# Reading a Two-Helix Binder Against Cupin, Round by Round

The target is Cupin from *Janthinobacterium psychrotolerans*.

Target sequence: MPGWCATVGLLFEEAHMAAAGHEMLLKRLCEVLIVQLLRHALQHQLISSTALPGASDPALGKAMQAMRTHPGGKWSVAELAALCGMSRSRFARQFHAVVGCPPAQYLNSLRIARAGELLRQGKLVQDIALEVGYSNQPAFTRALRAATQLSPRDWLARNGSGLPG

Starting binder sequence: SEELKREIIEQIAEIISIGQRIMSILDIIEETSDGEEKEELREELMDTLEELNEALFEYQYLVRKFEEARNQ

Backbone model:
């Protein structure tokens, strides 16, 4: 039985109770869950230690954190490599080895996740596109469709349960 | 088997992405003072936790298929 079953149980219990400090505890439990998932994948030889985020180089973790914190930032491979103290080619190779995808693909996934949050808040699609780092609305719409196979309107209709009607 | 391993790596990335969304929602909840907005965010949090749980079941399924193929 994977250890994350208990962690998931605690996540749901804590989220339901809404006790003092529950946001802090939920964040820590999510972090524990991710570590448990990665450890499980390592133990079953599904990934190598070089595929873990930040496992082989703490500087690579810097680039990932920067992208997670500011997905709308103008992140080029050159800029991320510089942040890590690496050449562009070394950064690209090491990022792919550790993360399992190119930096641009990882960044795009973070942008789409943030865009989904903004769509549920009722923000305008053109404003979302610029906020999450796309040059214009058509570029955002293409990226969302590529990732989810849905337009922003259709995505919201399927995933916007938090908005009335 | 190599294709299944690729699917598993993609599923791990999906689960990490969902976890990041949960953390982002929690950050927004901490900064929100309006009770009605907070409740909407808590509902989004619960929906996202269900997504996480479903993604973990899918990961377990893929790993089970991978282990069965490897042992045969």
């Amino acid at each position: 039985m994977p250890g994350w079953c208990a962690t998931v149980g605690l996540l749901f219990e804590e989220a339901h109770m809404a006790a003092a400090g529950h946001e802090m505890l939920l964040k820590r439990l999510c972090e524990v869950l991710i570590v448990q998932l990665l450890r499980h994948a390592l133990q079953h030889q599904l990934i190598s230690s070089t595929a873990l985020p930040g496992a082989s180089d703490p500087a690579l973790g810097k680039a990932m954190q920067a992208m997670r914190t500011h997905p709308g930032g103008k992140w080029s491979v050159a800029e991320l490599a510089a942040l890590c103290g690496m050449s562009r080619s070394r950064f690209a190779r090491q990022f792919h080895a550790v993360v399992g995808c190119p930096p641009a693909q990882y960044l795009n996934s973070l942008r789409i996740a943030r865009a989904g949050e903004l769509l549920r808040q009722g923000k305008l699609v053109q404003d979302i596109a610029l906020e999450v780092g796309y040059s214009n609305q058509p570029a955002f719409t293409r990226a969302l469709r590529a990732a989810t196979q849905l337009s922003p309107r259709d995505w919201l209709a399927r995933n916007g349960s938090g908005l009335p009607g | 088997s190599e294709e299944l391993k690729r699917e598993i790596i993609e599923q791990i990335a999906e689960i990490i992405s969902i976890g990041q969304r949960i953390m982002s929602i929690l950050d927004i909840i901490e900064e929100t003072s309006d009770g009605e907005e907070k409740e909407e965010l808590r509902e989004e949090l619960m929906d996202t936790l269900e997504e996480l749980n479903e993604a973990l079941f899918e990961y377990q399924y893929l790993v089970r298929k991978f282990e069965e193929a490897r042992n045969q």

Every structure and every change in binding described here is computed by a model; nothing has been measured at the bench.

## 1. Round 1

The starting design is the first template. What happens when two binder residues change together, Leu26 to Ala in helix 1 and Gln60 to Asp in helix 2?

Result: Computed binding goes up, and both replacements join the template. Binder Leu26 packs against target Glu23, Leu26 and Lys27; Ala26 keeps the first two. Gln60 rests on target Trp4, while Asp60 only grazes Pro2 and Trp4. Nearby, binder Leu45 gains contact with target Ala15. Perhaps the smaller Ala26 lets its neighbors fit more closely, but the two replacements are not separated.

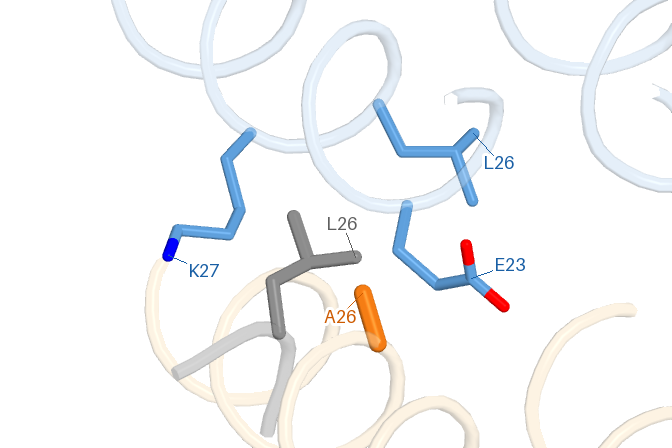
Binder Leu26 to Ala beside target Glu23, Leu26 and Lys27, with the old side chain gray, the new one orange and the target's residues blue. Only one of the repeated predictions is pictured each time, with dashes for its possible hydrogen bonds; the text goes by what most predictions agree on, which may be fewer bonds.

## 2. Round 2

Now the template takes Glu14 to Asp in helix 1, with Leu49 to Ser and Arg70 to Leu in helix 2. How does it fare?

Result: Computed binding goes down by a large margin, so the template stays as it was. In the template, binder Leu49 packs on target Leu11 and Phe12, Arg70 hydrogen-bonds to the backbone of target His44, and Glu14 has no steady contact. The model settles on no reliable pose for the variant, so its new contacts cannot be read. A likely factor is small, polar Ser49 replacing an oily side chain in an oily spot.

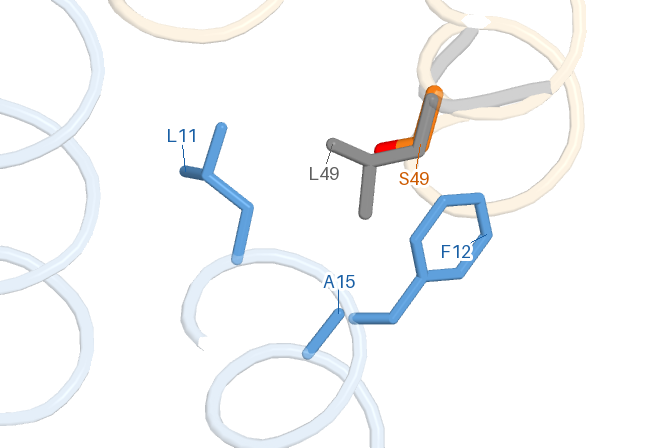
Binder Leu49 to Ser, with the variant laid onto the template's pose, beside target Leu11, Phe12 and Ala15.

## 3. Round 3

Three helix 1 residues change: Gln20 to Asn, Ile28 to Arg and Ile29 to Lys. Up, down or level?

Result: Up. Computed binding improves, and all three replacements are carried forward. Binder Asn20 lightly touches target Arg68, where Gln20 had no steady contact. Lys29 packs on target His22, which Ile29 merely brushed along with Glu23. Position 28 has no steady contact before or after. The extra reach of Lys29 may help, though the round does not isolate it.

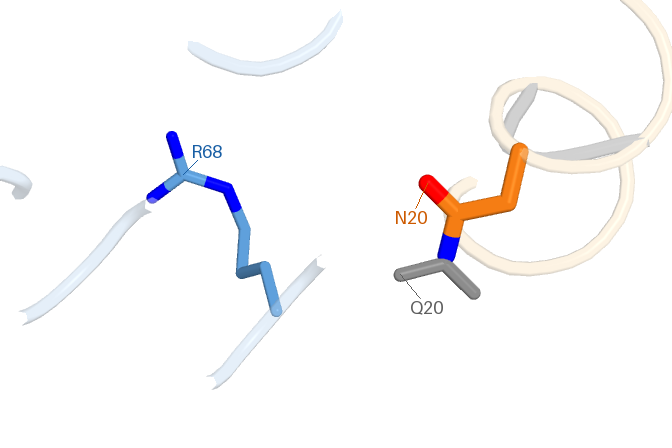
Binder Gln20 to Asn, with the old binder laid onto the new pose, beside target Arg68.

## 4. Round 4

What follows from Ile8 to Pro in helix 1, combined with Leu52 to Glu and Arg70 to Lys in helix 2?

Result: A large drop in computed binding; none of the three is kept. Pro8 still packs on target Leu46, and Glu52 still sits against target Leu33, as Leu52 did. Lys70 loses Arg70's hydrogen bond to the backbone of His44 and only skims His44 and Gln45. Binder Lys5 also lets go of target Leu46. One plausible cause is the charge of Glu52 pressed against oily Leu33, but the blame cannot be divided.

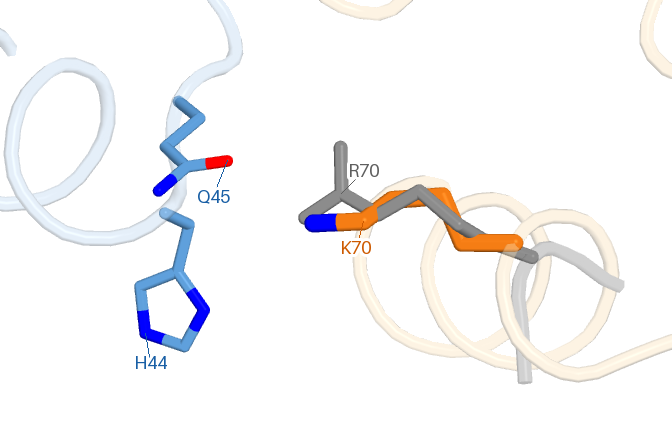
Binder Arg70 to Lys, with the old binder laid onto the new pose, beside target His44 and Gln45.

## 5. Round 5

Consider three trims: Ala13 to Gly and Ser24 to Gly in helix 1, and Asn53 to Ala in helix 2. Does the template notice?

Result: Computed binding stays about level, and the template is unchanged. Position 13 has no steady target contact either way. Gly24 comes lightly near target Arg68, and Ala53 keeps the same faint touch on target Val8 and Phe12 that Asn53 has. With so little contact altered, a level result is unsurprising.

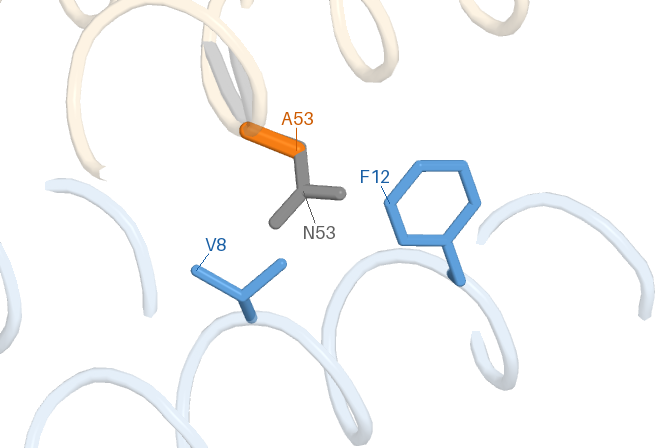
Binder Asn53 to Ala, with the old binder laid onto the new pose, beside target Val8 and Phe12.

## 6. Round 6

Two acidic residues in helix 2 change, Glu50 to Thr and Glu67 to Asp. What is the effect?

Result: Little or none; computed binding holds steady and the template stands. Thr50 only grazes target Phe12, on which Glu50 packs. Asp67 gives up Glu67's packing on target His44 but keeps the hydrogen bond to it. The shorter acid probably suffices because it preserves that polar link.

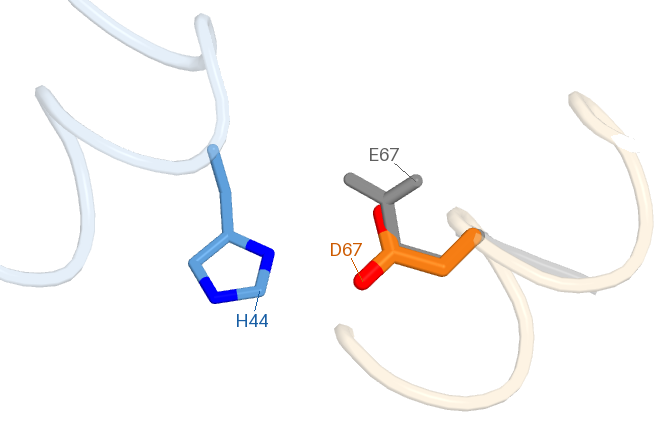
Binder Glu67 to Asp, with the old binder laid onto the new pose, beside target His44.

## 7. Round 7

Lys5 to Val in helix 1 now joins Glu50 to Thr and Asn53 to Ala in helix 2. Where does that leave the design?

Result: Far behind the template, which is retained; computed binding goes down sharply. Lys5 packs on target Leu46, and Val5 has no steady contact at all. The changes at 50 and 53 repeat the weak touches seen in rounds 5 and 6, where binding held level. Suspicion therefore falls on Val5, perhaps too short to reach, though an effect of the combination remains possible.

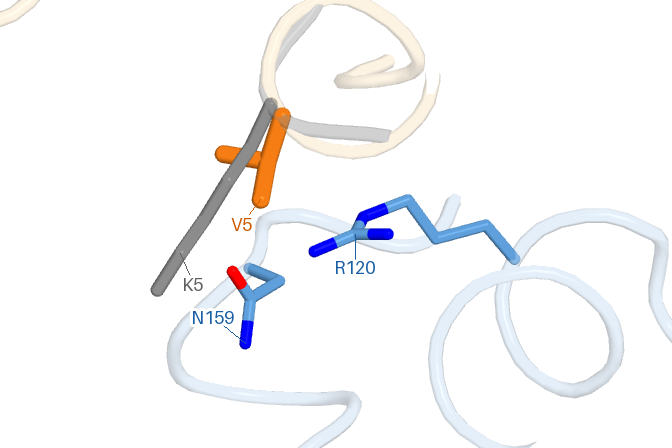
Binder Lys5 to Val, with the old binder laid onto the new pose, beside target Arg120 and Asn159.

## 8. Round 8

Ser33 to Gly, in the loop between the helices, is paired with Glu67 to Asp in helix 2. What changes?

Result: Computed binding is essentially the same, and the template does not move. Position 33 has no steady target contact before or after. Asp67 again keeps the hydrogen bond to target His44 while losing the packing, which fits its shorter side chain.

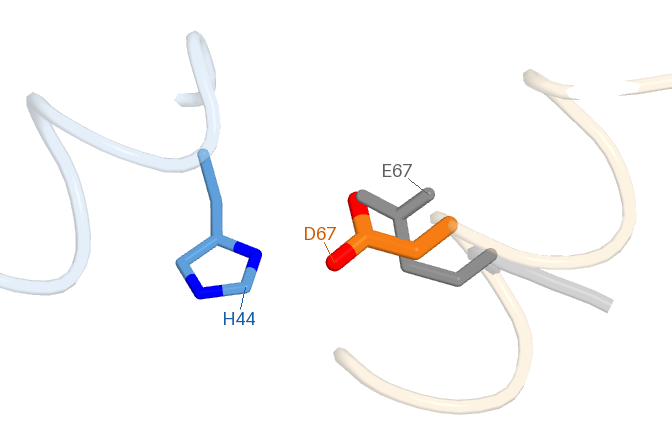
Binder Glu67 to Asp, with the old binder laid onto the new pose, beside target His44.

## 9. Round 9

Gly19 to Ala in helix 1 arrives with Glu37 to Arg and Glu40 to Arg near the start of helix 2. Which way does binding go?

Result: Computed binding goes up, and the template takes on all three. Gly19 barely meets target Cys30; Ala19 packs on target Ile34. Neither Arg has a steady target contact. Elsewhere, binder Lys38 forms a salt bridge with target Glu23 and binder Glu51 one with target Arg120, while binder Arg21 comes near Arg120, a like charge. Ala19's added nonpolar surface may contribute, but its share is unknown.

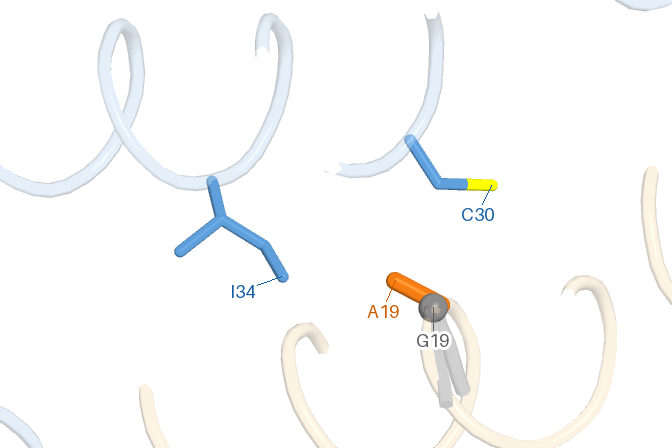
Binder Gly19 to Ala, with the old binder laid onto the new pose, beside target Cys30 and Ile34.

## 10. Round 10

Next come Ala19 to Val in helix 1, and Leu49 to Thr and Glu67 to Leu in helix 2. Does a bulkier residue 19 go well with these partners?

Result: No; computed binding falls a long way, and the template is kept. The pose shifts. Val19 touches target Cys30 as well as Ile34, but Thr49 loses Leu11 and keeps only Phe12, and Leu67 loses the hydrogen bond to target His44. Binder Ile12 and Ile16 also lose their packing on target Leu37 and Ile34. Thr49's smaller, more polar side chain may suit this oily patch poorly; the round cannot single it out.

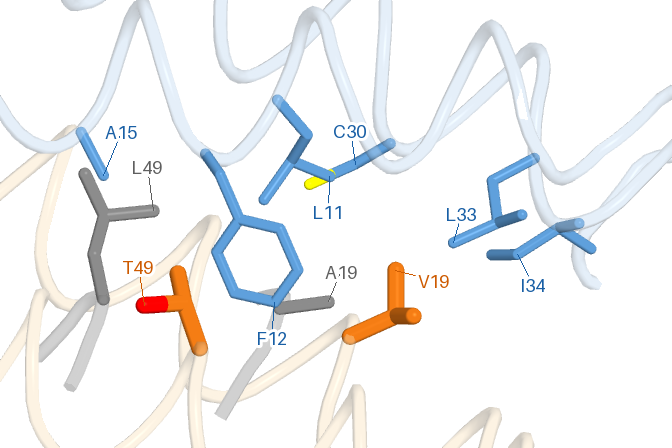
Binder Leu49 to Thr and Ala19 to Val beside target Leu11, Phe12, Ala15, Cys30, Leu33 and Ile34.

## 11. Round 11

What if helix 1 takes Lys5 to Pro and Met23 to Asp, while helix 2 takes Leu52 to Phe?

Result: Computed binding drops heavily, leaving the template in place. There, Lys5 packs on target Leu46, Met23 on Lys27 and Cys30, and Leu52 on Leu33. The variant has no dependable pose, so its contacts cannot explain the fall. Asp23 trades a large oily side chain for a small charged one, a possible contributor among three.

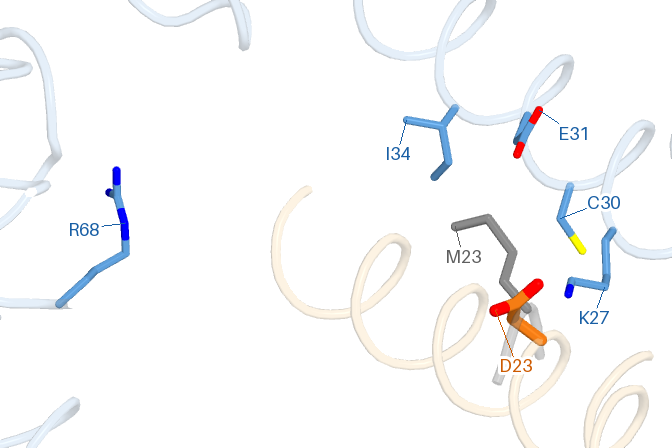
Binder Met23 to Asp beside target Lys27, Cys30, Glu31, Ile34 and Arg68.

## 12. Round 12

Glu10 to Arg and Ser17 to Gly in helix 1 are combined with Arg42 to His in helix 2. How much do they matter?

Result: Hardly at all; computed binding is level and the template remains. Position 10 has no steady contact in either version. Gly17 loses a faint touch on target Ser109 and Ala113, and His42 grazes only Ala15, where Arg42 also reached His16. These contacts were slight to begin with, which probably explains the tolerance.

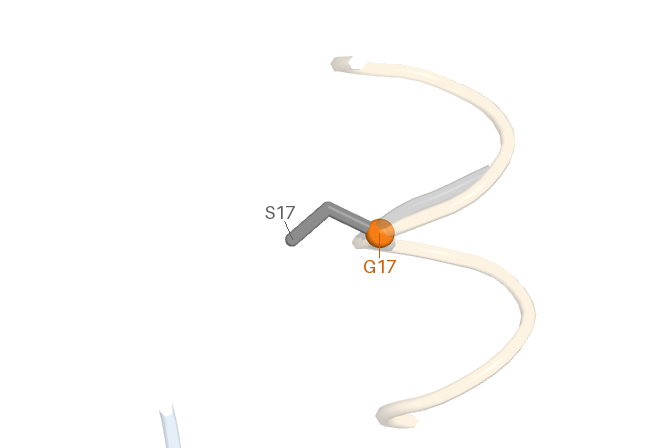
Binder Ser17 to Gly, with the old binder laid onto the new pose and no target residue close enough to be drawn.

## 13. Round 13

Arg28 to Gln and Lys29 to Leu, in helix 1, are tried with Glu50 to Thr in helix 2. What does the model predict?

Result: Roughly unchanged computed binding, and an unchanged template. Position 28 still lacks a steady contact. Leu29 only brushes target His22 and Glu23, whereas Lys29 packs on His22; Thr50 again merely grazes Phe12. The salt bridge from binder Lys38 to target Glu23 also disappears. Lys29's contact is evidently not indispensable, so the gain in round 3 remains unexplained.

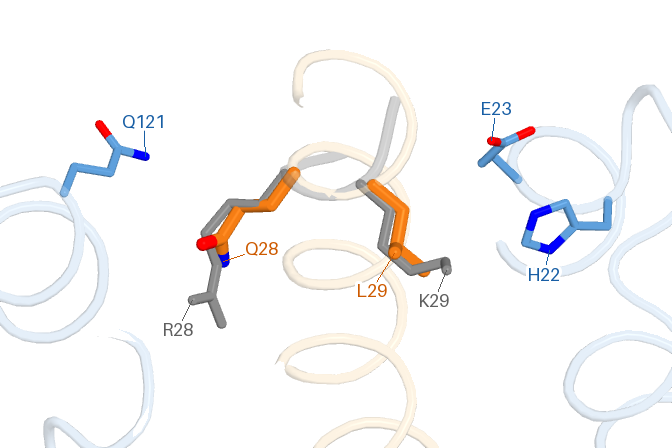
Binder Lys29 to Leu and Arg28 to Gln, with the old binder laid onto the new pose, beside target His22, Glu23 and Gln121.

## 14. Round 14

Here Arg21 to Tyr and Ala26 to Gly alter helix 1, and Leu56 to Glu alters helix 2. Can the interface absorb them?

Result: It cannot, by the model's reckoning: computed binding goes down steeply and the template holds. The pose shifts. Tyr21 leaves target Glu117 for Gln65, Gly26 barely reaches Glu23 and Leu26, and Glu56 touches Met1 and Trp4 but loses Leu33. Three salt bridges vanish, from binder Glu30, Lys38 and Glu51. A charge at position 56, where Leu56 meets oily Trp4 and Leu33, is a reasonable suspect but not a proven one.

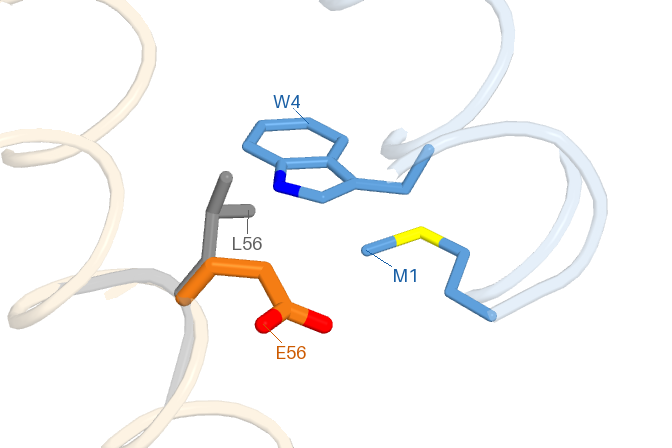
Binder Leu56 to Glu, with the old binder laid onto the new pose, beside target Met1 and Trp4.

## 15. Round 15

Three helix 1 replacements are made at once: Ile12 to Arg, Ala19 to Ser and Asn20 to Arg. What is the outcome?

Result: Computed binding goes down, plainly though less drastically than in the previous round, and the template is unaltered. Arg12 still packs on target Leu37 and Ser19 on Ile34, but Arg20 loses contact with target Arg68. The pose shifts, costing Lys5's packing on Leu46 and Glu51's salt bridge with Arg120. Arg12 may be a poor match for oily Leu37, though its partners could share the cost.

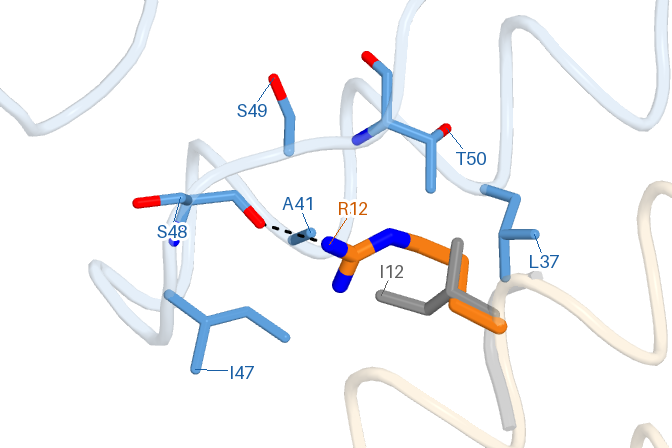
Binder Ile12 to Arg, with the old binder laid onto the new pose, beside target Leu37, Ala41, Ile47, Ser48, Ser49 and Thr50.

## 16. Round 16

Helix 2 alone changes: Arg42 to Asn, Glu44 to Tyr and Glu50 to Arg. Is the charge at these positions important?

Result: Apparently not; computed binding stays put, as does the template. Asn42 loses Arg42's light touch on target Ala15 and His16, and position 44 has no steady contact either way. Arg50 packs on target Phe12 just as Glu50 does, suggesting that the sign of the charge matters little there.

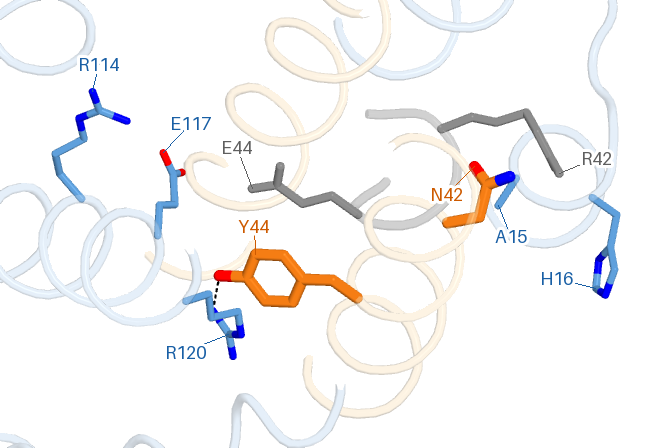
Binder Glu44 to Tyr and Arg42 to Asn beside target Ala15, His16, Arg114, Glu117 and Arg120.

## 17. Round 17

Asn20 to Arg returns in helix 1, now paired with Arg42 to Tyr in helix 2. Does the new pairing alter the picture?

Result: Computed binding is about the same, so neither replacement is adopted. Tyr42 gains a hydrogen bond to target His16, while Arg20 again loses Arg68, plausibly because like charges repel. The gain and loss may offset each other. Since Arg20 is tolerated here, the fall in round 15 more likely involves Arg12 or Ser19.

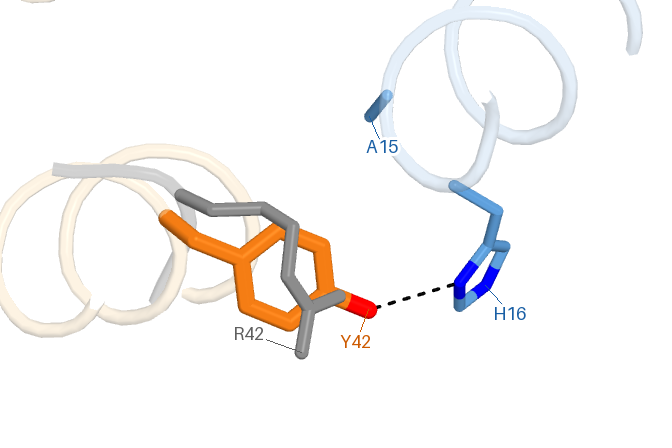
Binder Arg42 to Tyr beside target Ala15 and His16.

## The Design That Stands

The best design is the template set in round 9. It carries Gly19 to Ala, Gln20 to Asn, Leu26 to Ala, Ile28 to Arg, Ile29 to Lys, Glu37 to Arg, Glu40 to Arg and Gln60 to Asp. Its computed binding is far better than the starting design's.

Best binder sequence: SEELKREIIEQIAEIISIANRIMSIADRKEETSDGERKERLREELMDTLEELNEALFEYDYLVRKFEEARNQ

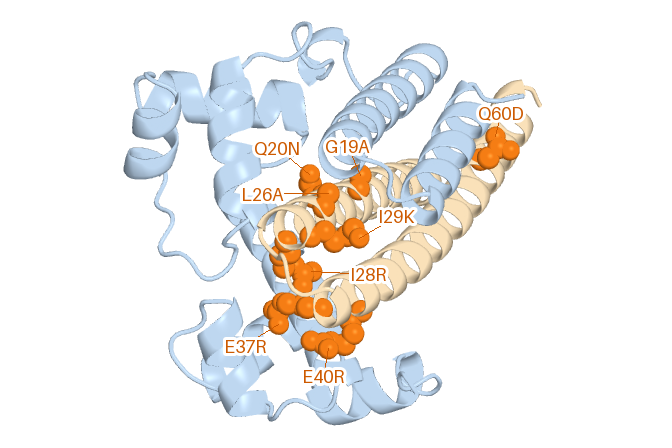
The whole final complex, with the target pale blue, the binder pale orange and the side chains that differ from the start shown as orange spheres.

## What This Target Wants from a Binder

The predictions favor two helices with oily faces. In helix 1, binder Ile8, Ile12, Ile15, Ile16 and Ile22 line target Leu46, Leu37, Ile34 and Cys30. In helix 2, Leu49, Leu52 and Leu56 cover Leu11, Phe12, Leu33 and Trp4. Polar or charged replacements at 12, 49, 52 and 56 appear only in rounds that go down, always in company, so keeping these positions oily is the safer choice, not a proven rule. Phe52 also appears in a failing group, so oiliness alone may not be enough.

Small Ala suits positions 19 and 26, where Val19, Ser19 and Gly26 all come with losses that no round isolates. Lys5 deserves keeping: its loss is the likeliest cause of one large fall. Arg70, which holds the backbone of target His44, is best left alone too, since Leu and Lys there both accompany large falls. Tyr59 meets Trp4, Leu37 and His40 but is never tested.

At the charged edge, acids at 27 and 30 suit target Lys27, and Glu51 suits Arg120. Lys38's bridge to Glu23 looks optional, as it vanishes in rounds that stay level. Position 67 accepts Asp, which keeps the hydrogen bond to His44.

Positions 42 and 50 tolerate varied side chains, and 20, 29 and 53 also show some freedom. What the predictions advise against is placing charge on the oily faces, or putting proline at 5 or 8, with the caution that most of these warnings come from combined replacements.